Substitutions in an antibody Fv modelled against FlbD

The target is the flagellar protein FlbD from Ligilactobacillus, possibly a single domain of it: MIELTAWSGEKFYLNPDMIVRIDERPDTVITLTDGTPIVVKDTAKEAVEKITAYRRLVFSGLLDANATEDDYKSSENDRELGENG

The starting binder is an antibody Fv: VH: DVQLQESGPSLVKPSQTLSLTCSVTGDSDSNIAISWIRKFPGNRLEYMGYVSSSGSTGYNPSLKSRISITRDTSKNQYYLDLNSVTTEDTATYYCANPMRGYWGQGTLVTVSA VL: DIVLTQSPATLSVTPGNSVSLSCRASQSVRLFLHWYQQKSHESPRLLIKYAKQLQSGIPSRFSGSGSGTDFTLSINSVETEDFGMYFCQQSGEDISTFGGGTKLEIK

Modelled complex:
Amino acid sequence: MIELTAWSGEKFYLNPDMIVRIDERPDTVITLTDGTPIVVKDTAKEAVEKITAYRRLVFSGLLDANATEDDYKSSENDRELGENG
Amino acid sequence: DVQLQESGPSLVKPSQTLSLTCSVTGDSDSNIAISWIRKFPGNRLEYMGYVSSSGSTGYNPSLKSRISITRDTSKNQYYLDLNSVTTEDTATYYCANPMRGYWGQGTLVTVSA
Amino acid sequence: DIVLTQSPATLSVTPGNSVSLSCRASQSVRLFLHWYQQKSHESPRLLIKYAKQLQSGIPSRFSGSGSGTDFTLSINSVETEDFGMYFCQQSGEDISTFGGGTKLEIK
Repeated sequence: MIELTAWSGEKFYLNPDMIVRIDERPDTVITLTDGTPIVVKDTAKEAVEKITAYRRLVFSGLLDANATEDDYKSSENDRELGENG
Repeated sequence: DVQLQESGPSLVKPSQTLSLTCSVTGDSDSNIAISWIRKFPGNRLEYMGYVSSSGSTGYNPSLKSRISITRDTSKNQYYLDLNSVTTEDTATYYCANPMRGYWGQGTLVTVSA
Repeated sequence: DIVLTQSPATLSVTPGNSVSLSCRASQSVRLFLHWYQQKSHESPRLLIKYAKQLQSGIPSRFSGSGSGTDFTLSINSVETEDFGMYFCQQSGEDISTFGGGTKLEIK
């Protein structure tokens, strides 16, 4: 999910996998897979940067699957010790 | 609410440059996109061009050699310059973000000797 | 340039009746089609954006339909304040174009 800002000022989250294209007309218009146009305050560049950052996070999580398990176990141990501190 | 107001001369001589200012007030970003649109006698509307929130511009090809749209974000003002005007440039000029429903009141510019 | 053809040029209607105004694009503009009302000595007023989305503050008797090349503005039970000019605008490409307008007048 990426966070975007509507022209009302309301923030919302959008699944970037549902985006077909981004146009500037001249405001940023995001077209979804069903053809729905969504107008946002974010620039096209900002939206692309957010999508890219989201994809990097997802990719890093895939590479760290085994490391995440080890980190979880370590975090649980630290939490138990901290409660006794 | 956003409010737009055009200002500039109401009479311009042929071959001169038409210069208009759009002042933006109210609850708005300093970087809103602004379009310039004119209405000719006879109710024909023409989209002249825009400046985007990022500062990019686009111009109607029929005006491309004569038009310039600029902005001053510190003053929240937008400018239209149309060079080498003729009597055919007589129109009511609007600054707008039309698809969000923001229009200035319009200013009639007459090009006459 | 995408040419927008509005029909009819003039539409006479008795208040209380319903009408439909047509806008046809020379090539697809997807849903990037917008409708405006302009009364004498006023700036255009946005009614419908992106073919079907009613603008805030516009009465629900206005509605839009269509996609691609054929678009319709519908007014249910026309009221006396609805008379004036109606324009469509496309934003399917970088530089917009407007239709020639339909004049809605009292019959």

The site combines strand residues of FlbD, including Arg21, Glu24, Val29, Pro37 and Val39, with loop residues, including Trp7, Arg25, Pro26, Asp27, Lys41 and Thr43. At the outset, VH covers Trp7, Pro26, Asp27 and Lys41, while VL lies against Arg21, Arg25, Val29, Pro37 and Val39. Numbering runs sequentially along each chain, and residues without a VH or VL label belong to FlbD. All structures and outcomes here are computed, and none comes from an experiment. Each round alters the template, meaning the best design so far, and is compared with it.

1. VH A33P is predicted to improve binding. In CDR-H1, VH Ala33 touches only Pro26, whereas proline rests against both Pro26 and Trp7, plausibly because its ring offers more nonpolar surface. VH Tyr50 also gains contact with Arg25, and VH Ser52 with Glu24 and Pro26. The losses include the hydrogen bond from VH Asn97 to Asp27 and the salt bridge from VL Arg30 to Asp23. This variant becomes the template.

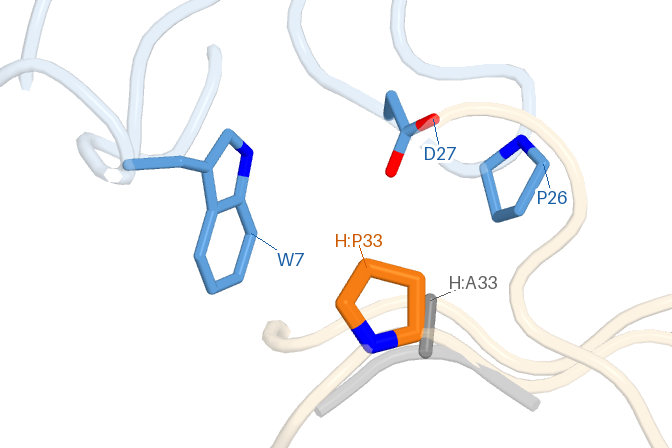
VH A33P beside Trp7, Pro26 and Asp27, with the old side chain gray, the new one orange and target residues blue. In every panel, a dashed line is a polar contact in that particular model; a bond that most other predictions lack is treated as absent in the text.

2. VL G92L scores far below the template. VL Gly92, in CDR-L3, makes a backbone hydrogen bond to Arg25, and with leucine there the complex cannot be modelled reliably. The loop may need glycine's small size or backbone freedom to approach the target.

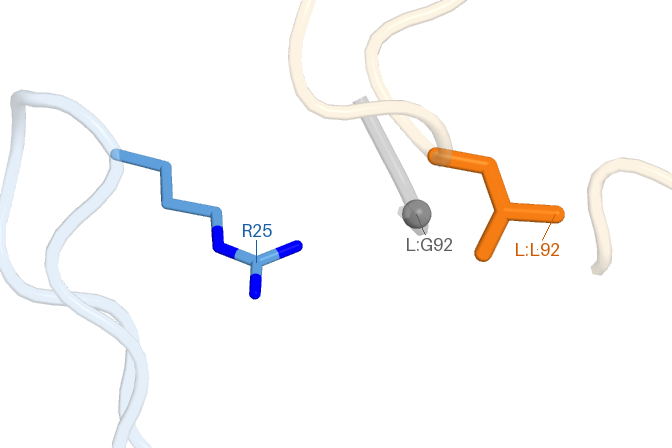
VL G92L near Arg25.

3. VL R30I is predicted to impair binding severely. VL Arg30, in CDR-L1, leans on Arg21 and sits near the positive charges of both Arg21 and Arg25. Removing that apparent repulsion looks attractive, but isoleucine yields no dependable binding geometry, so there are no new contacts to interpret.

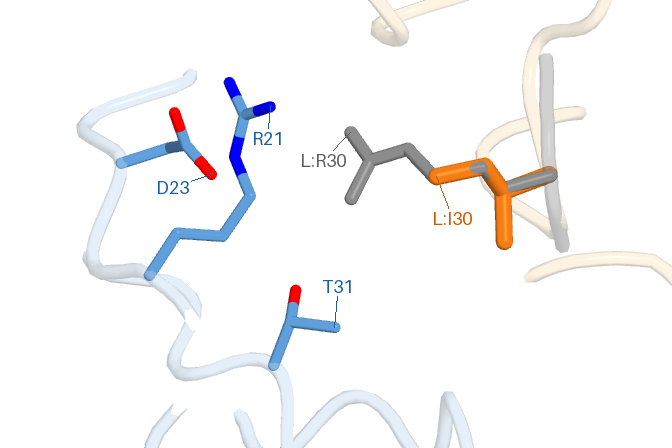
VL R30I with Arg21, Asp23 and Thr31.

4. VL R30Y is also a much poorer predicted binder. Tyrosine is larger than isoleucine and can hydrogen bond, yet the placement of the Fv is again uncertain. Arginine's flexible, polar side chain may suit this charged patch better than either neutral replacement, though its contacts in the template do not explain why.

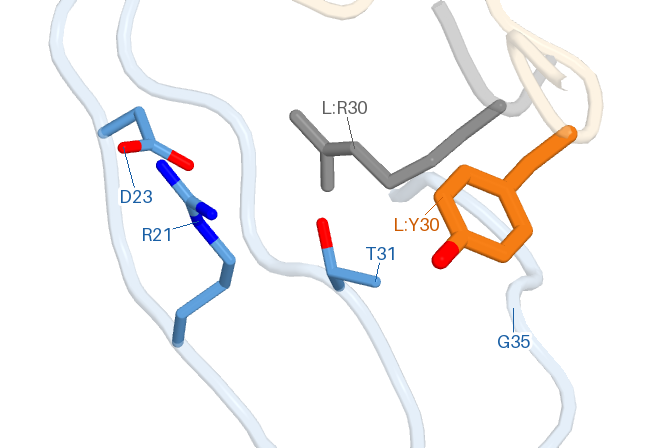
VL R30Y with Arg21, Asp23, Thr31 and Gly35.

5. VH S35F is predicted to destabilize the complex greatly. VH Ser35, in CDR-H1, only grazes Pro26, and phenylalanine makes fuller contact with it. However, VH Pro33 loses Trp7, VH Tyr50 loses Arg25 and VH Ser52 loses Glu24. The bulky ring probably displaces the target, and neither a restored salt bridge from VL Arg30 to Asp23 nor a new hydrogen bond from VL Gln53 to the Pro37 backbone compensates.

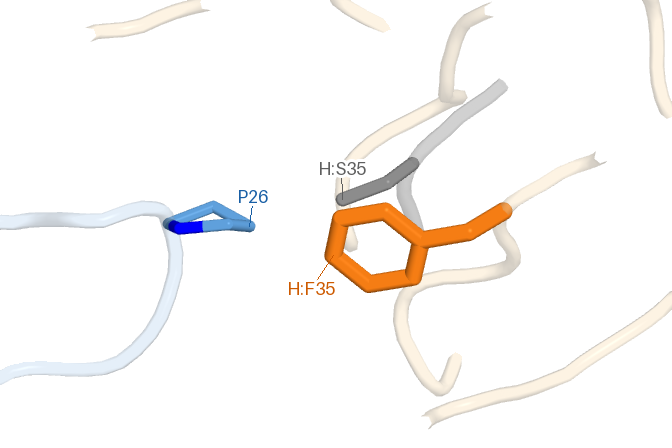
VH S35F next to Pro26.

6. VL F32S is predicted to be deleterious. The ring of VL Phe32, in CDR-L1, covers Val29 and Pro37, while serine keeps no lasting hold on the target. A small polar group presumably leaves this hydrophobic strand surface uncovered. Across the interface, VH Pro33 also parts from Trp7, and VH Met99 from Asp27.

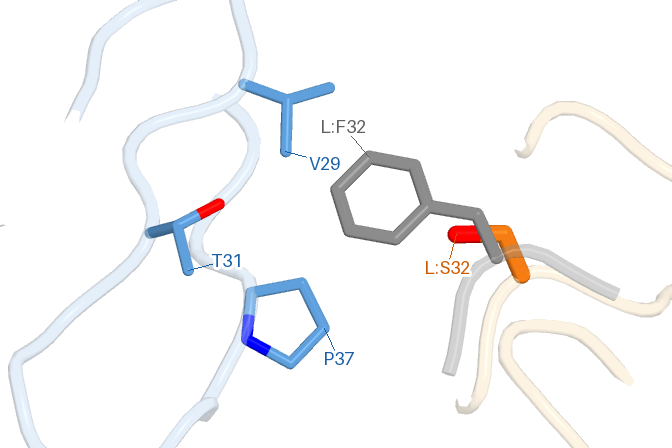
VL F32S facing Val29, Thr31 and Pro37.

7. VL Q53F scores well below the template, by a wide margin. VL Gln53, in CDR-L2, just brushes Pro37. Although aromatic rings often sit well against proline, the phenylalanine variant has no trustworthy bound structure. So light an original contact does not account for the size of the drop.

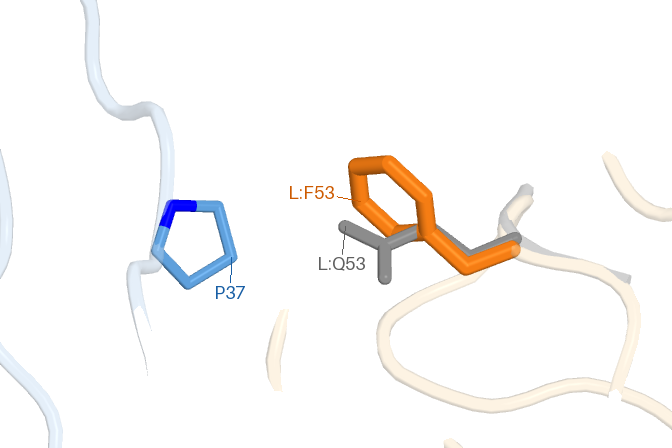
VL Q53F near Pro37, with the variant overlaid on the template's pose.

8. VH M99P is a poorer predicted binder. VH Met99, in CDR-H3, lies against Asp27, and the shorter proline has no consistent target partner. VH Asn97 recovers its hydrogen bond to Asp27, but VH Tyr50 and VH Ser52 give up the contacts they acquired in round 1. Lost reach, a stiffer loop or both could be responsible.

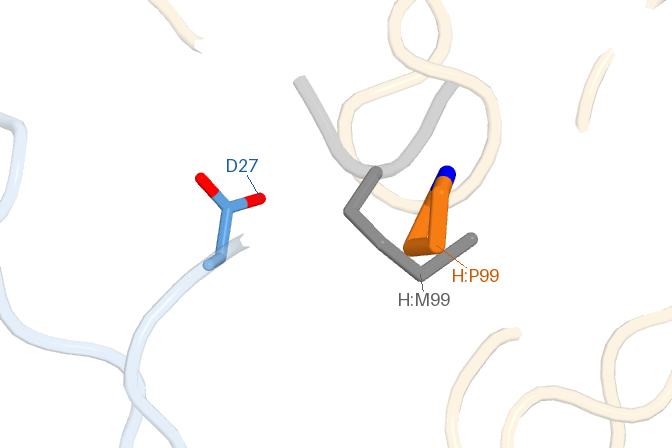
VH M99P beside Asp27.

9. VH S53P is predicted to impair binding. VH Ser53, in CDR-H2, skims Glu24, Lys41 and Thr43, whereas proline engages none of them steadily. The contacts of VH Pro33 with Trp7, VH Tyr50 with Arg25 and VH Ser52 with Glu24 also disappear. Proline restricts the backbone and cannot donate a hydrogen bond, which may unsettle this loop.

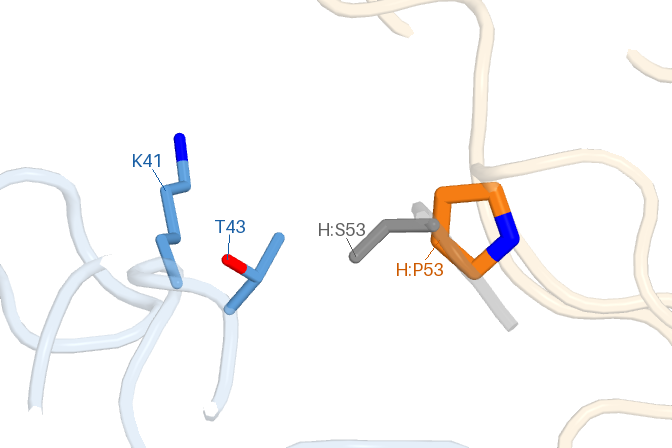
VH S53P with Lys41 and Thr43.

10. VL Y50K is predicted to be strongly deleterious. VL Tyr50, in CDR-L2, spreads over Val29, Pro37 and Val39, and the lysine variant settles into no convincing arrangement. A slender, charged side chain is probably a poor substitute for a broad ring on this nonpolar patch.

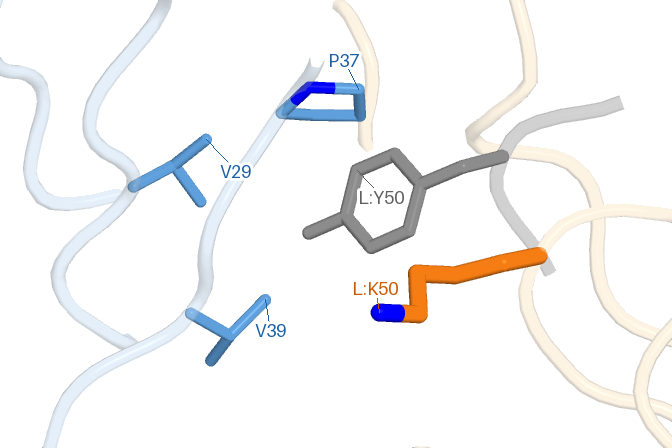
VL Y50K opposite Val29, Pro37 and Val39.

11. VH S53R is predicted to stabilize the complex. Where serine makes only glancing contact, arginine extends along Trp7, Lys41 and Thr43 and hydrogen bonds to the Lys41 backbone. Next door, VH Ser54 gains a backbone hydrogen bond with Glu24, although VL Tyr50 loses Val29. Length combined with a hydrogen-bonding tip seems to be what serine and proline lack, and Lys41 need not repel a partner that engages its backbone. The template now carries VH A33P + S53R.

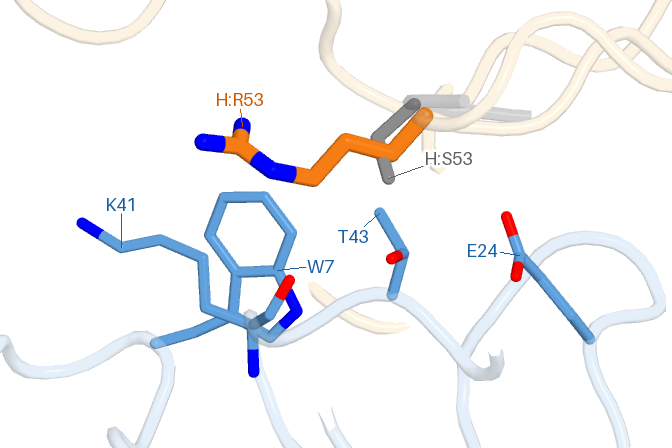
VH S53R among Trp7, Glu24, Lys41 and Thr43.

12. VH S35F, applied to the new template, scores far below it. Phenylalanine once more turns a faint touch on Pro26 into a firm one, while VH Tyr50 loses Arg25 and VH Ser52 loses both its packing and its hydrogen bond with Glu24. Similar losses in two backgrounds suggest that the ring is too large for this position.

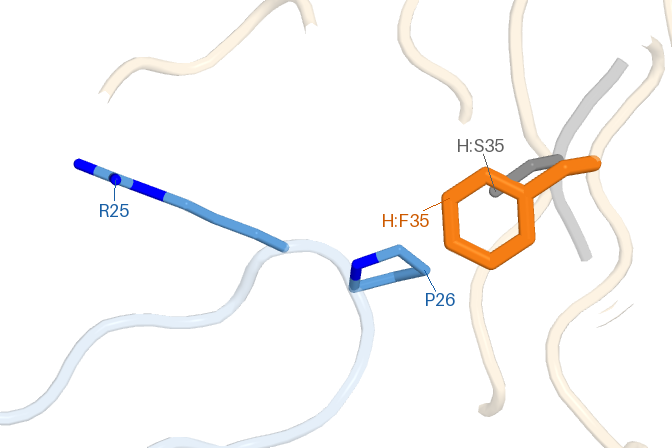
VH S35F with Arg25 and Pro26.

13. VL D94Q is predicted to be neutral. VL Asp94, in CDR-L3, has little contact with Arg25, and glutamine brings a backbone hydrogen bond to it. That gain may be offset by removing a negative charge near the arginine, or the position may simply matter little. The template keeps aspartate.

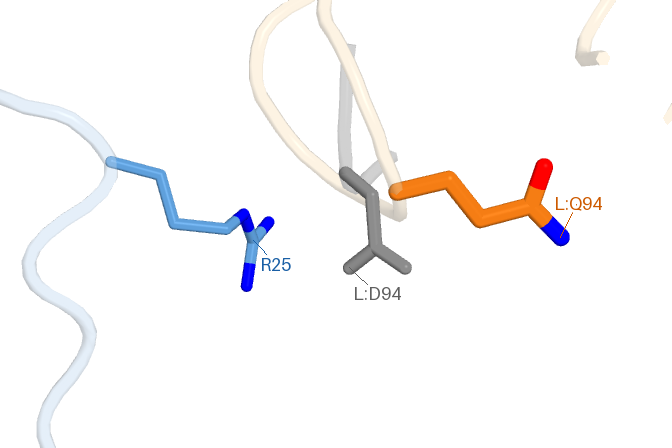
VL D94Q near Arg25.

14. VH P33A, which reverses the first substitution, is a far poorer predicted binder. Alanine retains Pro26 but no longer reaches Trp7. VH Arg53 also stops packing against Lys41 and Thr43, and VH Met99 leaves Asp27. Beyond making its own contacts, the proline appears to hold the target where the arginine can engage it.

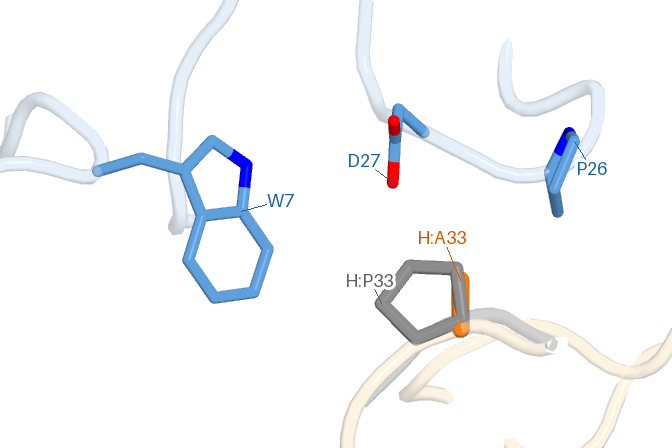
VH P33A beside Trp7, Pro26 and Asp27.

15. VL Y50D is predicted to impair binding greatly. Tyrosine covers Pro37 and Val39 in this template, but aspartate reaches only Pro37. Farther away, the hydrogen bonds from VH Arg53 to the Lys41 backbone and from the VH Ser54 backbone to Glu24 are lost. Since lysine also fares badly here, the patch likely prefers a large uncharged ring to a charge of either sign.

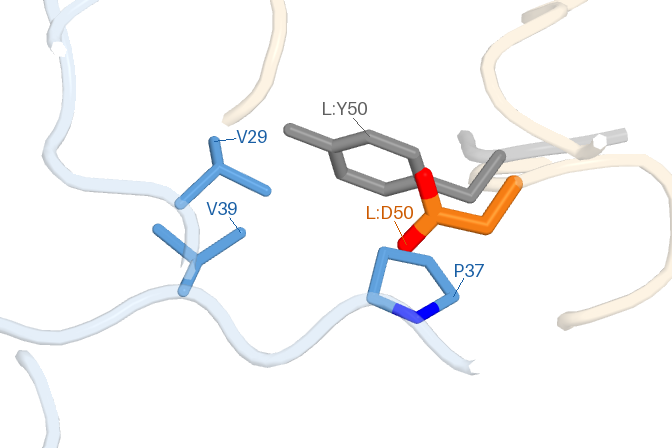
VL Y50D opposite Val29, Pro37 and Val39.

The best design overall is the template from round 11, VH A33P + S53R. It is a far better predicted binder than the starting Fv, and its interface is modelled with confidence: VH: DVQLQESGPSLVKPSQTLSLTCSVTGDSDSNIPISWIRKFPGNRLEYMGYVSRSGSTGYNPSLKSRISITRDTSKNQYYLDLNSVTTEDTATYYCANPMRGYWGQGTLVTVSA VL: DIVLTQSPATLSVTPGNSVSLSCRASQSVRLFLHWYQQKSHESPRLLIKYAKQLQSGIPSRFSGSGSGTDFTLSINSVETEDFGMYFCQQSGEDISTFGGGTKLEIK

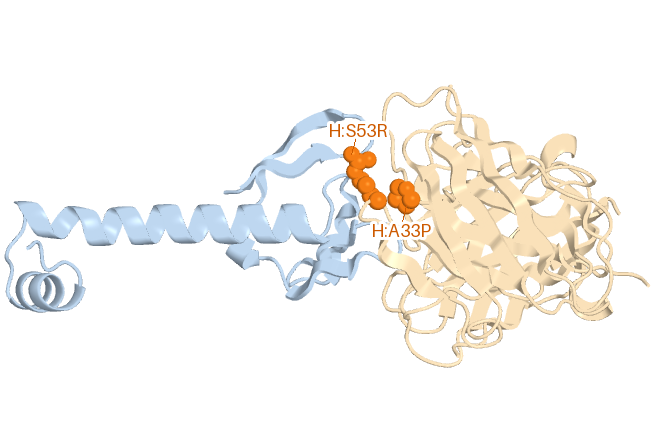
The whole final complex, with FlbD pale blue, the Fv pale orange and side chains that differ from the start as orange spheres.

On the target's loops, the predictions favor proline at VH 33, against Trp7 and Pro26, together with a long, hydrogen-bonding arginine at VH 53, along Trp7, Lys41 and Thr43. They also prefer methionine to proline at VH 99, beside Asp27. Several positions that were never varied support these in the model: VH Asp29 forms a salt bridge with Lys41, VH Ile32 and VH Arg100 flank Trp7, VH Tyr50 covers Arg25 and Pro26, and VH Ser52 and VH Ser54 hydrogen bond to Glu24.

On the strands, the predictions favor aromatic rings at VL 32 and VL 50, covering Val29, Pro37 and Val39. They also favor keeping arginine at VL 30, despite the positive charges nearby, while VL 94 accepts aspartate or glutamine. They argue against bulk at VH 35 and VL 92, phenylalanine at VL 53, proline at VH 53, serine at VL 32 and either charge at VL 50.